# Fitting a nanobody to a Streptomyces crystallin-type protein

How does a binder grip a surface that mixes aromatic rings, small polar groups and glycines with no side chain at all? Rings invite nonpolar contact, polar groups need hydrogen-bond partners, and glycines offer only backbone. This is the problem posed by a site on the killer toxin-like beta/gamma crystallin domain-containing protein of Streptomyces.

The target sequence: MLRMRAKGLRARRLGLLASGALALSFLVPATASATSEGTDQAAVSCYDGSVSISLPPNGYSGTYTTSPRCNDINLRIDSGGGQWVAVCWAKYNTCQDHWTWVAEDAGYKVVATDVLDGTAFYFVTTGGGGTRTGRTAF

The starting nanobody: QVQLVESGGGLVQAGGSLRLSCAASGSISSILNYGWYRQAPGKERELVAAIPWSGDPTYYADSVKGRFTISRDNAKNTVYLQMNSLKPEDTAVYYCAALGRRGLYDYWGQGTQVTVSS

Co-folded model of the target and the binder:
Amino acid sequence: MLRMRAKGLRARRLGLLASGALALSFLVPATASATSEGTDQAAVSCYDGSVSISLPPNGYSGTYTTSPRCNDINLRIDSGGGQWVAVCWAKYNTCQDHWTWVAEDAGYKVVATDVLDGTAFYFVTTGGGGTRTGRTAF
Amino acid sequence: QVQLVESGGGLVQAGGSLRLSCAASGSISSILNYGWYRQAPGKERELVAAIPWSGDPTYYADSVKGRFTISRDNAKNTVYLQMNSLKPEDTAVYYCAALGRRGLYDYWGQGTQVTVSS
Repeated sequence: MLRMRAKGLRARRLGLLASGALALSFLVPATASATSEGTDQAAVSCYDGSVSISLPPNGYSGTYTTSPRCNDINLRIDSGGGQWVAVCWAKYNTCQDHWTWVAEDAGYKVVATDVLDGTAFYFVTTGGGGTRTGRTAF
Repeated sequence: QVQLVESGGGLVQAGGSLRLSCAASGSISSILNYGWYRQAPGKERELVAAIPWSGDPTYYADSVKGRFTISRDNAKNTVYLQMNSLKPEDTAVYYCAALGRRGLYDYWGQGTQVTVSS
């Protein structure tokens, strides 16, 4: 009975529910982006656009370019131990005047704030041990 | 375009001290980090201590912590390694190295021998 009442007219409304496939896509990002520690939209977009990174113990990362997804440069270390890092700006090859400690398994750390979109940068590292791996969002 | 010249190596009795110096010249404003590396016969080169352009944080290998101190004198463009309480296992060739900006070569000194006798 009920299935039959969703007949032709409601079937056109099922086309409306077919656009609900877009609503199903929001379920996953919405839960992952529930952190509202500032701008909710930036947090969702920013970390979802992260890339893998390897950090030598005393050296450089690859070069990256910031995006509209993040206002900040973020780094997460997943293995190899914590790391002292600084950001260097590739265009002028100048660096921050300070180091940031990024602990292993502590989530994303903001290493540089309020970076213009389209800014080329790399991490420089100091310390010892082995190569660290993780993710960076920018 | 950066030259690094080490000095201060030599023969010393166990428990003794040495101070290594690394004088930097040339395009030194491009240097990000200085490091002291060592290589013992049959071993790979290892980072012993490092000091960034900002002067801190410093790094020490576990085997030298509390015995070695890295420092710098910006007026003289010189990096030092003070080595105290030396042990026979500290015997190696010690190299000064400088980490330049991305797209430049890393710079190495010629090395200075440290020999610790028992």

All structures and binding effects here come from computer prediction, not measurement. Residues are numbered sequentially along each chain, without an antibody numbering scheme, and mutations always belong to the binder.

## CDR3 and CDR1 around target Y60

Binder L99, in CDR3, rests against target G59 and Y60. True or false: L99I would outperform the starting design?

False, it is predicted to bind far more weakly, and no reliable binding arrangement emerges. Isoleucine matches leucine in size but branches nearer the backbone, so shape may matter here.

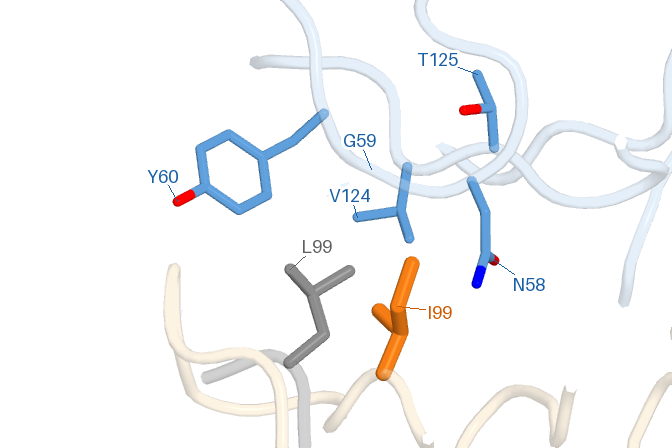
L99I near target G59 and Y60, with the old side chain gray, the new one orange and target residues blue, as in all close-ups. Each close-up shows one of several predicted models, with close polar atoms joined by dashes; the text follows the consensus of the predictions, so the two can differ.

L99M replaces the same leucine against target G59 and Y60. Is its binding stronger or weaker?

Much weaker in the prediction, again with uncertain placement. Methionine is nonpolar but unbranched and flexible. Both results suggest that hydrophobicity alone cannot replace leucine's forked tip.

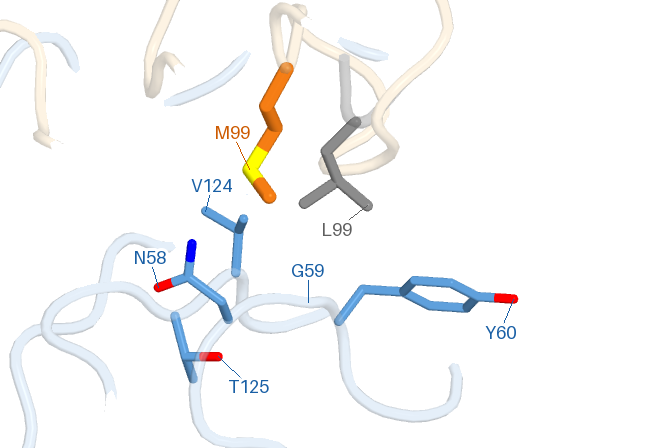
L99M beside target N58, G59 and Y60.

Binder L32, in CDR1, also touches target Y60. Does L32W undermine the starting design?

Yes, predicted binding falls sharply, and the nanobody finds no dependable position. Tryptophan's double ring may be too bulky for this spot.

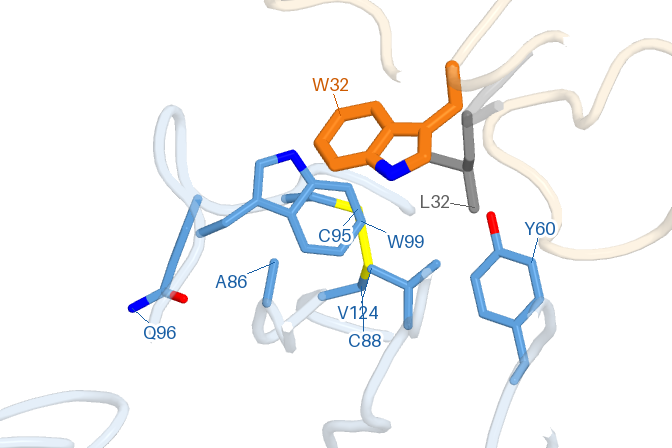
L32W with target Y60, C95 and V124.

Binder G100, in CDR3, hydrogen-bonds through its backbone to target Y60. Would G100L outperform the starting design?

No, it is computed to be far worse, with no trustworthy complex. Glycine allows tight approaches and unusual backbone angles, and a leucine could interfere with either.

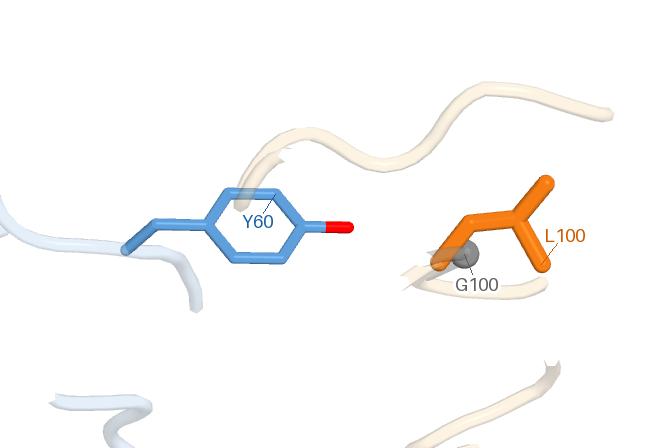
G100L, laid onto the earlier design's pose, near target Y60.

## CDR2 along target W99 and the glycine loop

Binder W53 lies against target C95, W99 and V124. Which word fits W53I, stronger or weaker?

Weaker, by a clear predicted margin, and its placement is unresolved. Isoleucine probably cannot cover as much of this nonpolar patch as a broad indole ring.

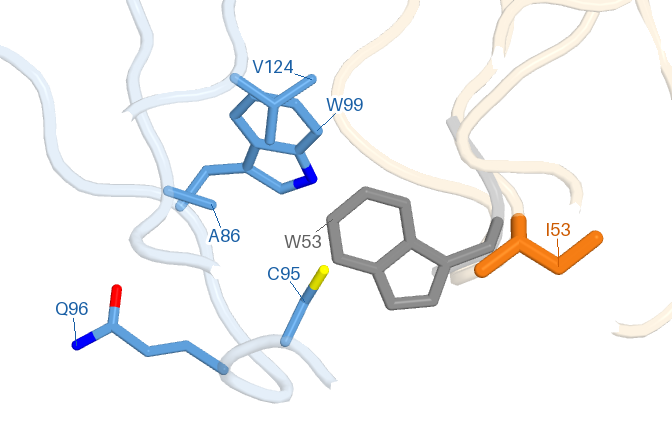
W53I, laid onto the earlier design's pose, with target C95, W99 and V124.

Binder Y59 lies over target G127 and G128. Does Y59W undermine what the starting design does well?

No, it builds on it: predicted binding improves, making this the best design so far. Tryptophan covers the same glycines, and binder P57 gains contact with target T126. Glycines leave their flat peptide units exposed, and the wider ring plausibly covers them more fully.

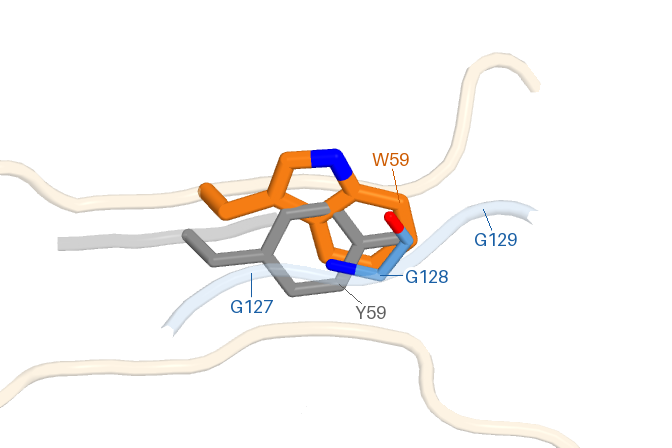
Y59W beside target G127, G128 and G129.

W59Q changes that new tryptophan over target G127 and G128. True or false: it would outperform the best design so far?

False, modelled binding is far weaker and the docking is uncertain. Glutamine is flexible and polar, with little flat surface. The order of tryptophan, tyrosine, then glutamine suggests that this loop rewards ring area.

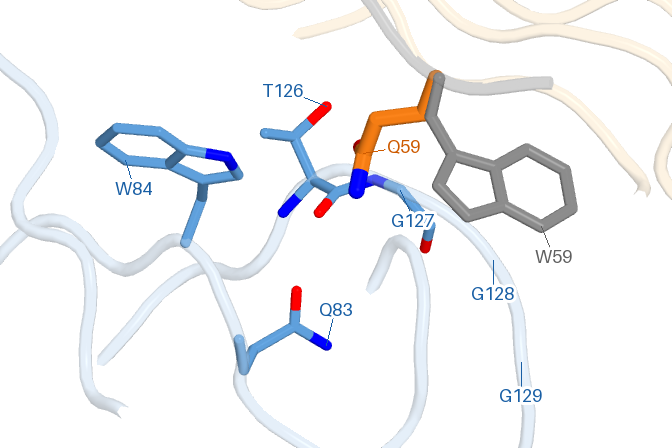
W59Q, laid onto the earlier design's pose, near target G127 and G128.

## Polar contacts from CDR1 and CDR3

Binder N33, in CDR1, now hydrogen-bonds to target N58, T126 and the backbone of T125, and also leans on T126. Is N33R stronger or weaker?

Far weaker by prediction, without a credible bound arrangement. Asparagine's short amide both donates and accepts hydrogen bonds. Arginine's side chain only donates, and is probably too long for these nearby partners.

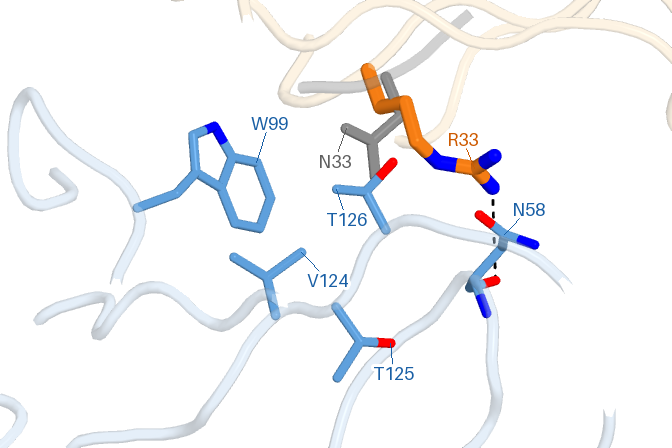
N33R with target N58, T125 and T126.

Binder R102, in CDR3, touches target Y60 and Y122 and hydrogen-bonds to the backbone of target S61, while its own backbone bonds to target N93 and Y122. Does R102K undermine the best design so far?

No, predicted binding improves, and the mutation joins Y59W. Lysine keeps all those contacts and adds a hydrogen bond to target T63, while binder D106 gains one to target Y60. Its compact charged tip may fit this polar corner better than arginine's broad one.

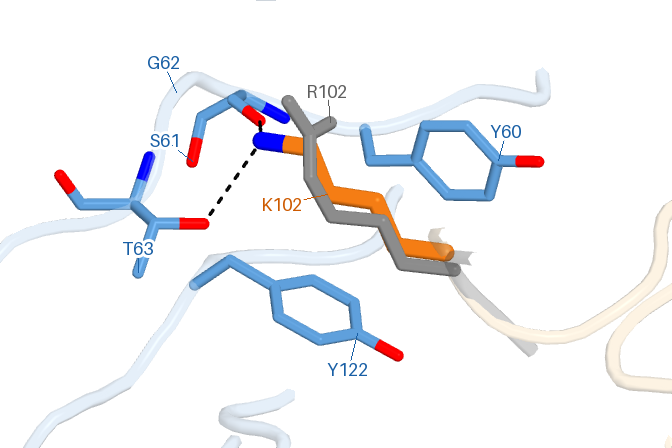
R102K with target Y60, S61, T63 and Y122.

N33S/W59Y/K102R shortens the asparagine bonded to target N58, T125 and T126. It also restores the original residues over the target's glycine loop and beside its Y60 and Y122. Would this candidate outperform the best design so far?

No, it is predicted to fall far behind. Binder S33 only grazes target N58 and T126, while binder Y59 still covers the glycines. Binder R102 bonds to target T63 but loses contact with target Y60 and N93, and binder D106 loses its bond to Y60. Since arginine reaches T63 here, that bond alone is unlikely to explain lysine's advantage. The decline cannot be assigned to any one mutation.

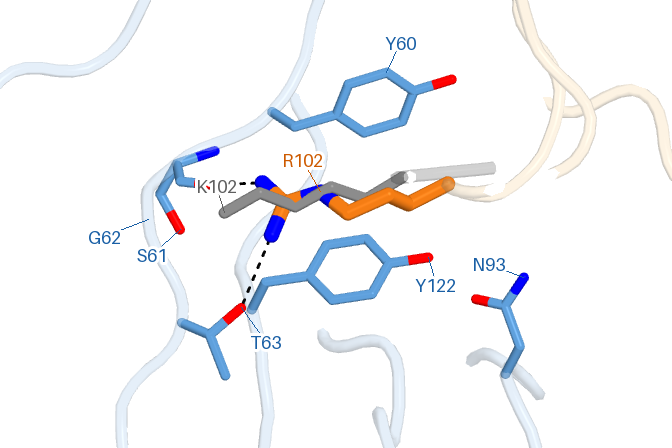
K102R with target Y60, S61, T63, N93 and Y122.

## The prolines of CDR2

Binder P57 nestles against target W84, W99 and T126. Is P57L stronger or weaker?

Much weaker in the model, which cannot place it with any certainty. Proline's compact ring suits aromatic faces and stiffens the loop, and leucine likely sacrifices both benefits.

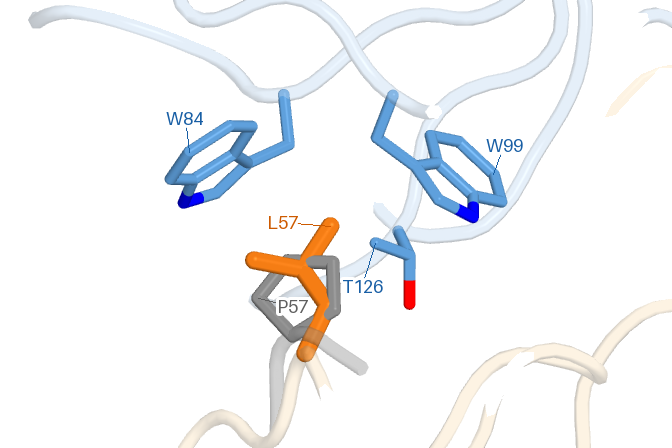
P57L, laid onto the earlier design's pose, with target W84, W99 and T126.

Binder P52 touches target W99 and T126. Does P52A undermine the best design so far?

No, it is computed to bind better and is carried forward. Alanine keeps the contact with target W99 but not T126. Binder R101 gains contact with target C95, while binder S54 loses its hydrogen bond to target W99. These contacts do not clearly explain the gain, though a smaller residue may let the loop settle differently.

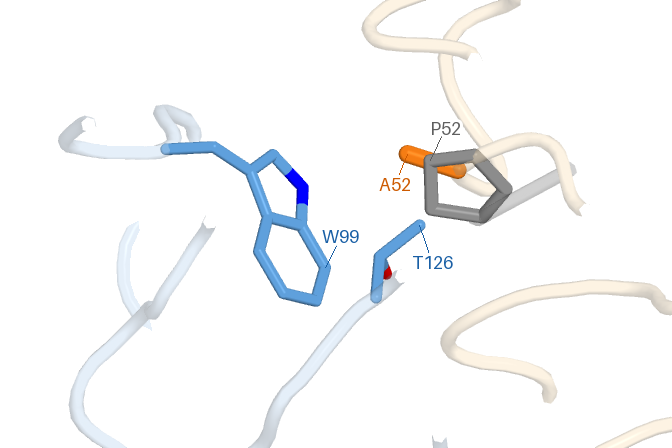
P52A beside target W99 and T126.

## Side chains facing target N58, N93 and W99

L32F/G35L/R101K alters a leucine now touching target C95 and V124, a glycine just brushing target N58, and an arginine that contacts target N93 and C95 and bonds to the N93 backbone. True or false: it would outperform the best design so far?

True, predicted binding improves, and all three mutations stay. Binder F32 meets target G59 and V124, binder L35 still only brushes target N58, and binder K101 keeps the arginine's contacts. Elsewhere, binder P57 gains contact with target T126, binder L47 leaves target N58, and binder L99 shifts onto N58 from target G59 and Y60. No single mutation can take the credit, but position 32 evidently tolerates a single ring in this setting.

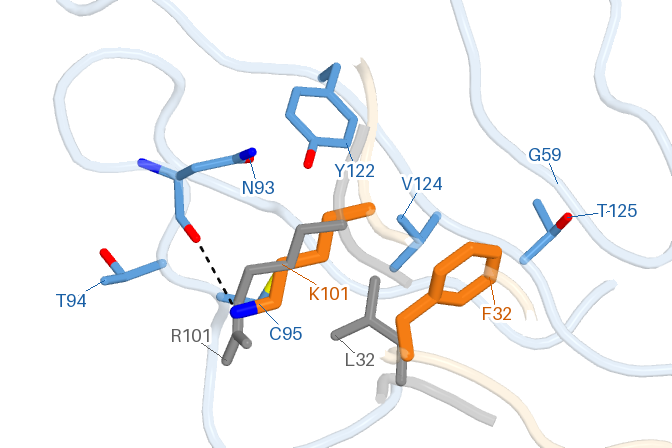
R101K and L32F with target G59, N93, C95 and V124.

Binder L35, in CDR1, makes only glancing contact with target N58. Is L35R stronger or weaker?

Far weaker, according to the prediction. Arginine does press against target N58, and binder F32 trades target G59 for Y60, C88 and C95. However, binder P57 loses target T126 and binder K101 loses target C95. A long, charged side chain here may push the surrounding interface out of register.

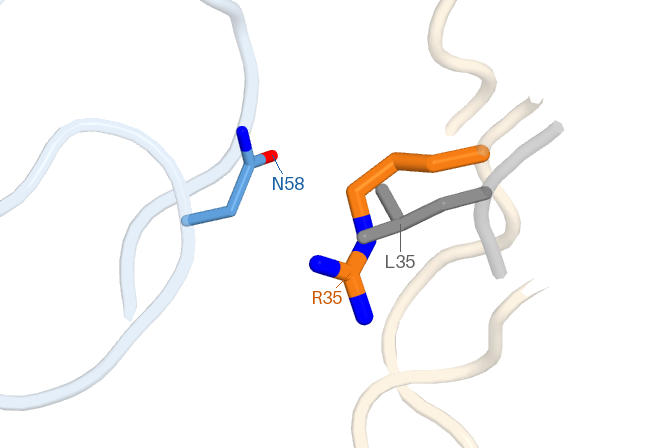
L35R beside target N58.

Binder A52 touches target W99. Does A52S undermine the best design so far?

Yes, predicted binding is plainly weaker, although serine keeps that contact and adds a hydrogen bond to the same tryptophan. The bond may not repay the cost of stripping water from a hydroxyl.

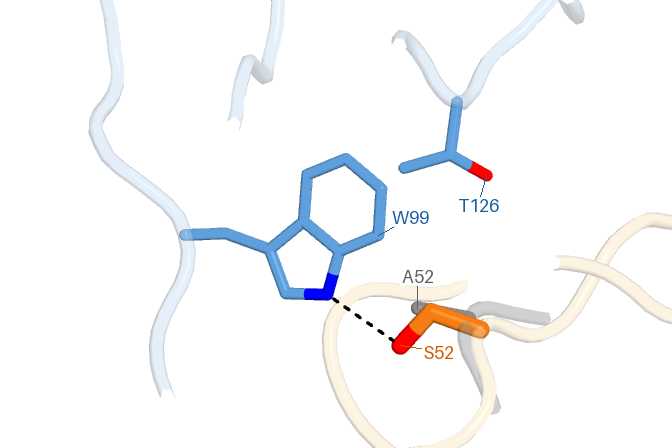
A52S with target W99 and T126.

N33S/I51T/K101M changes the asparagine bonded to target N58 and T126, a CDR2 isoleucine that skims target T126, and the lysine that touches target N93 and C95 and bonds to the N93 backbone. Would it outperform the best design so far?

No, it is predicted to be far worse, with no convincing complex. Serine has less reach, threonine has less nonpolar surface, and methionine lacks lysine's hydrogen-bonding tip. Any of these could contribute. N33S appears in both combinations that fare badly, but is never tested alone.

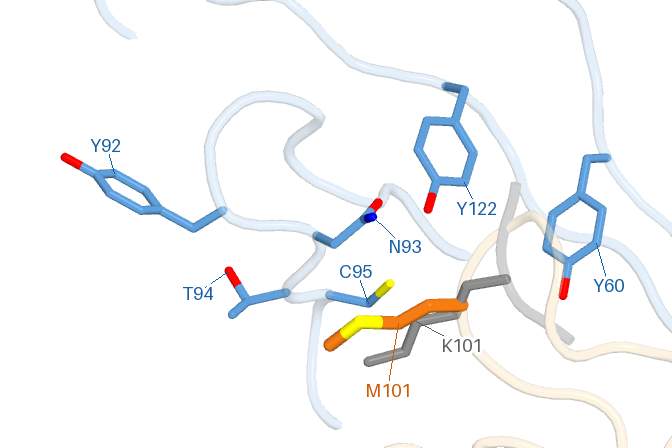
K101M with target N93, C95 and Y122.

## What this target wants

The best design overall carries L32F/G35L/P52A/Y59W/R101K/R102K. It is predicted to bind far better than the start, with a confidently modelled interface.

Its sequence: QVQLVESGGGLVQAGGSLRLSCAASGSISSIFNYLWYRQAPGKERELVAAIAWSGDPTWYADSVKGRFTISRDNAKNTVYLQMNSLKPEDTAVYYCAALGKKGLYDYWGQGTQVTVSS

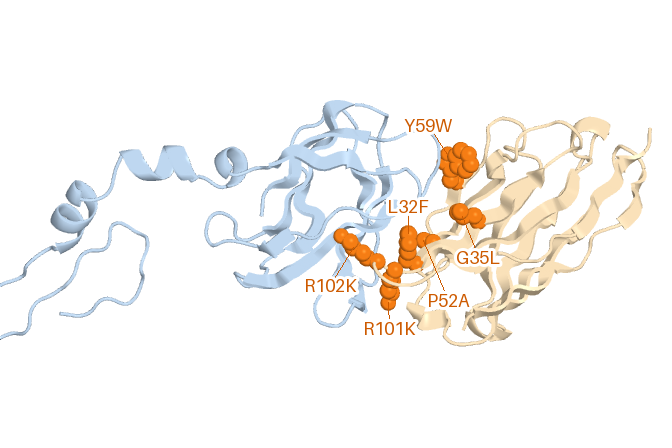
The final complex, with the target pale blue, the binder pale orange and side chains that differ from the start as orange spheres.

In CDR2, the predictions favor a broad aromatic ring at binder position 59 over target G127 and G128, proline at 57 against target W84, W99 and T126, and a small nonpolar alanine at 52 beside target W99. They also prefer tryptophan to isoleucine at binder position 53, although its final contact is with target D97.

In CDR1 and CDR3, they favor asparagine at binder position 33 for target N58 and T126, leucine at 99, glycine at 100, and lysine at 102 among target Y60, S61, T63 and Y122. Binder F32, L35 and K101 are supported only as a group.

The predictions argue against arginine at binder positions 33 and 35, tryptophan at 32, serine at 52, glutamine at 59, leucine at 57 or 100, and isoleucine or methionine at 99. Close fit appears to matter more here than simply adding a contact or a hydrogen bond.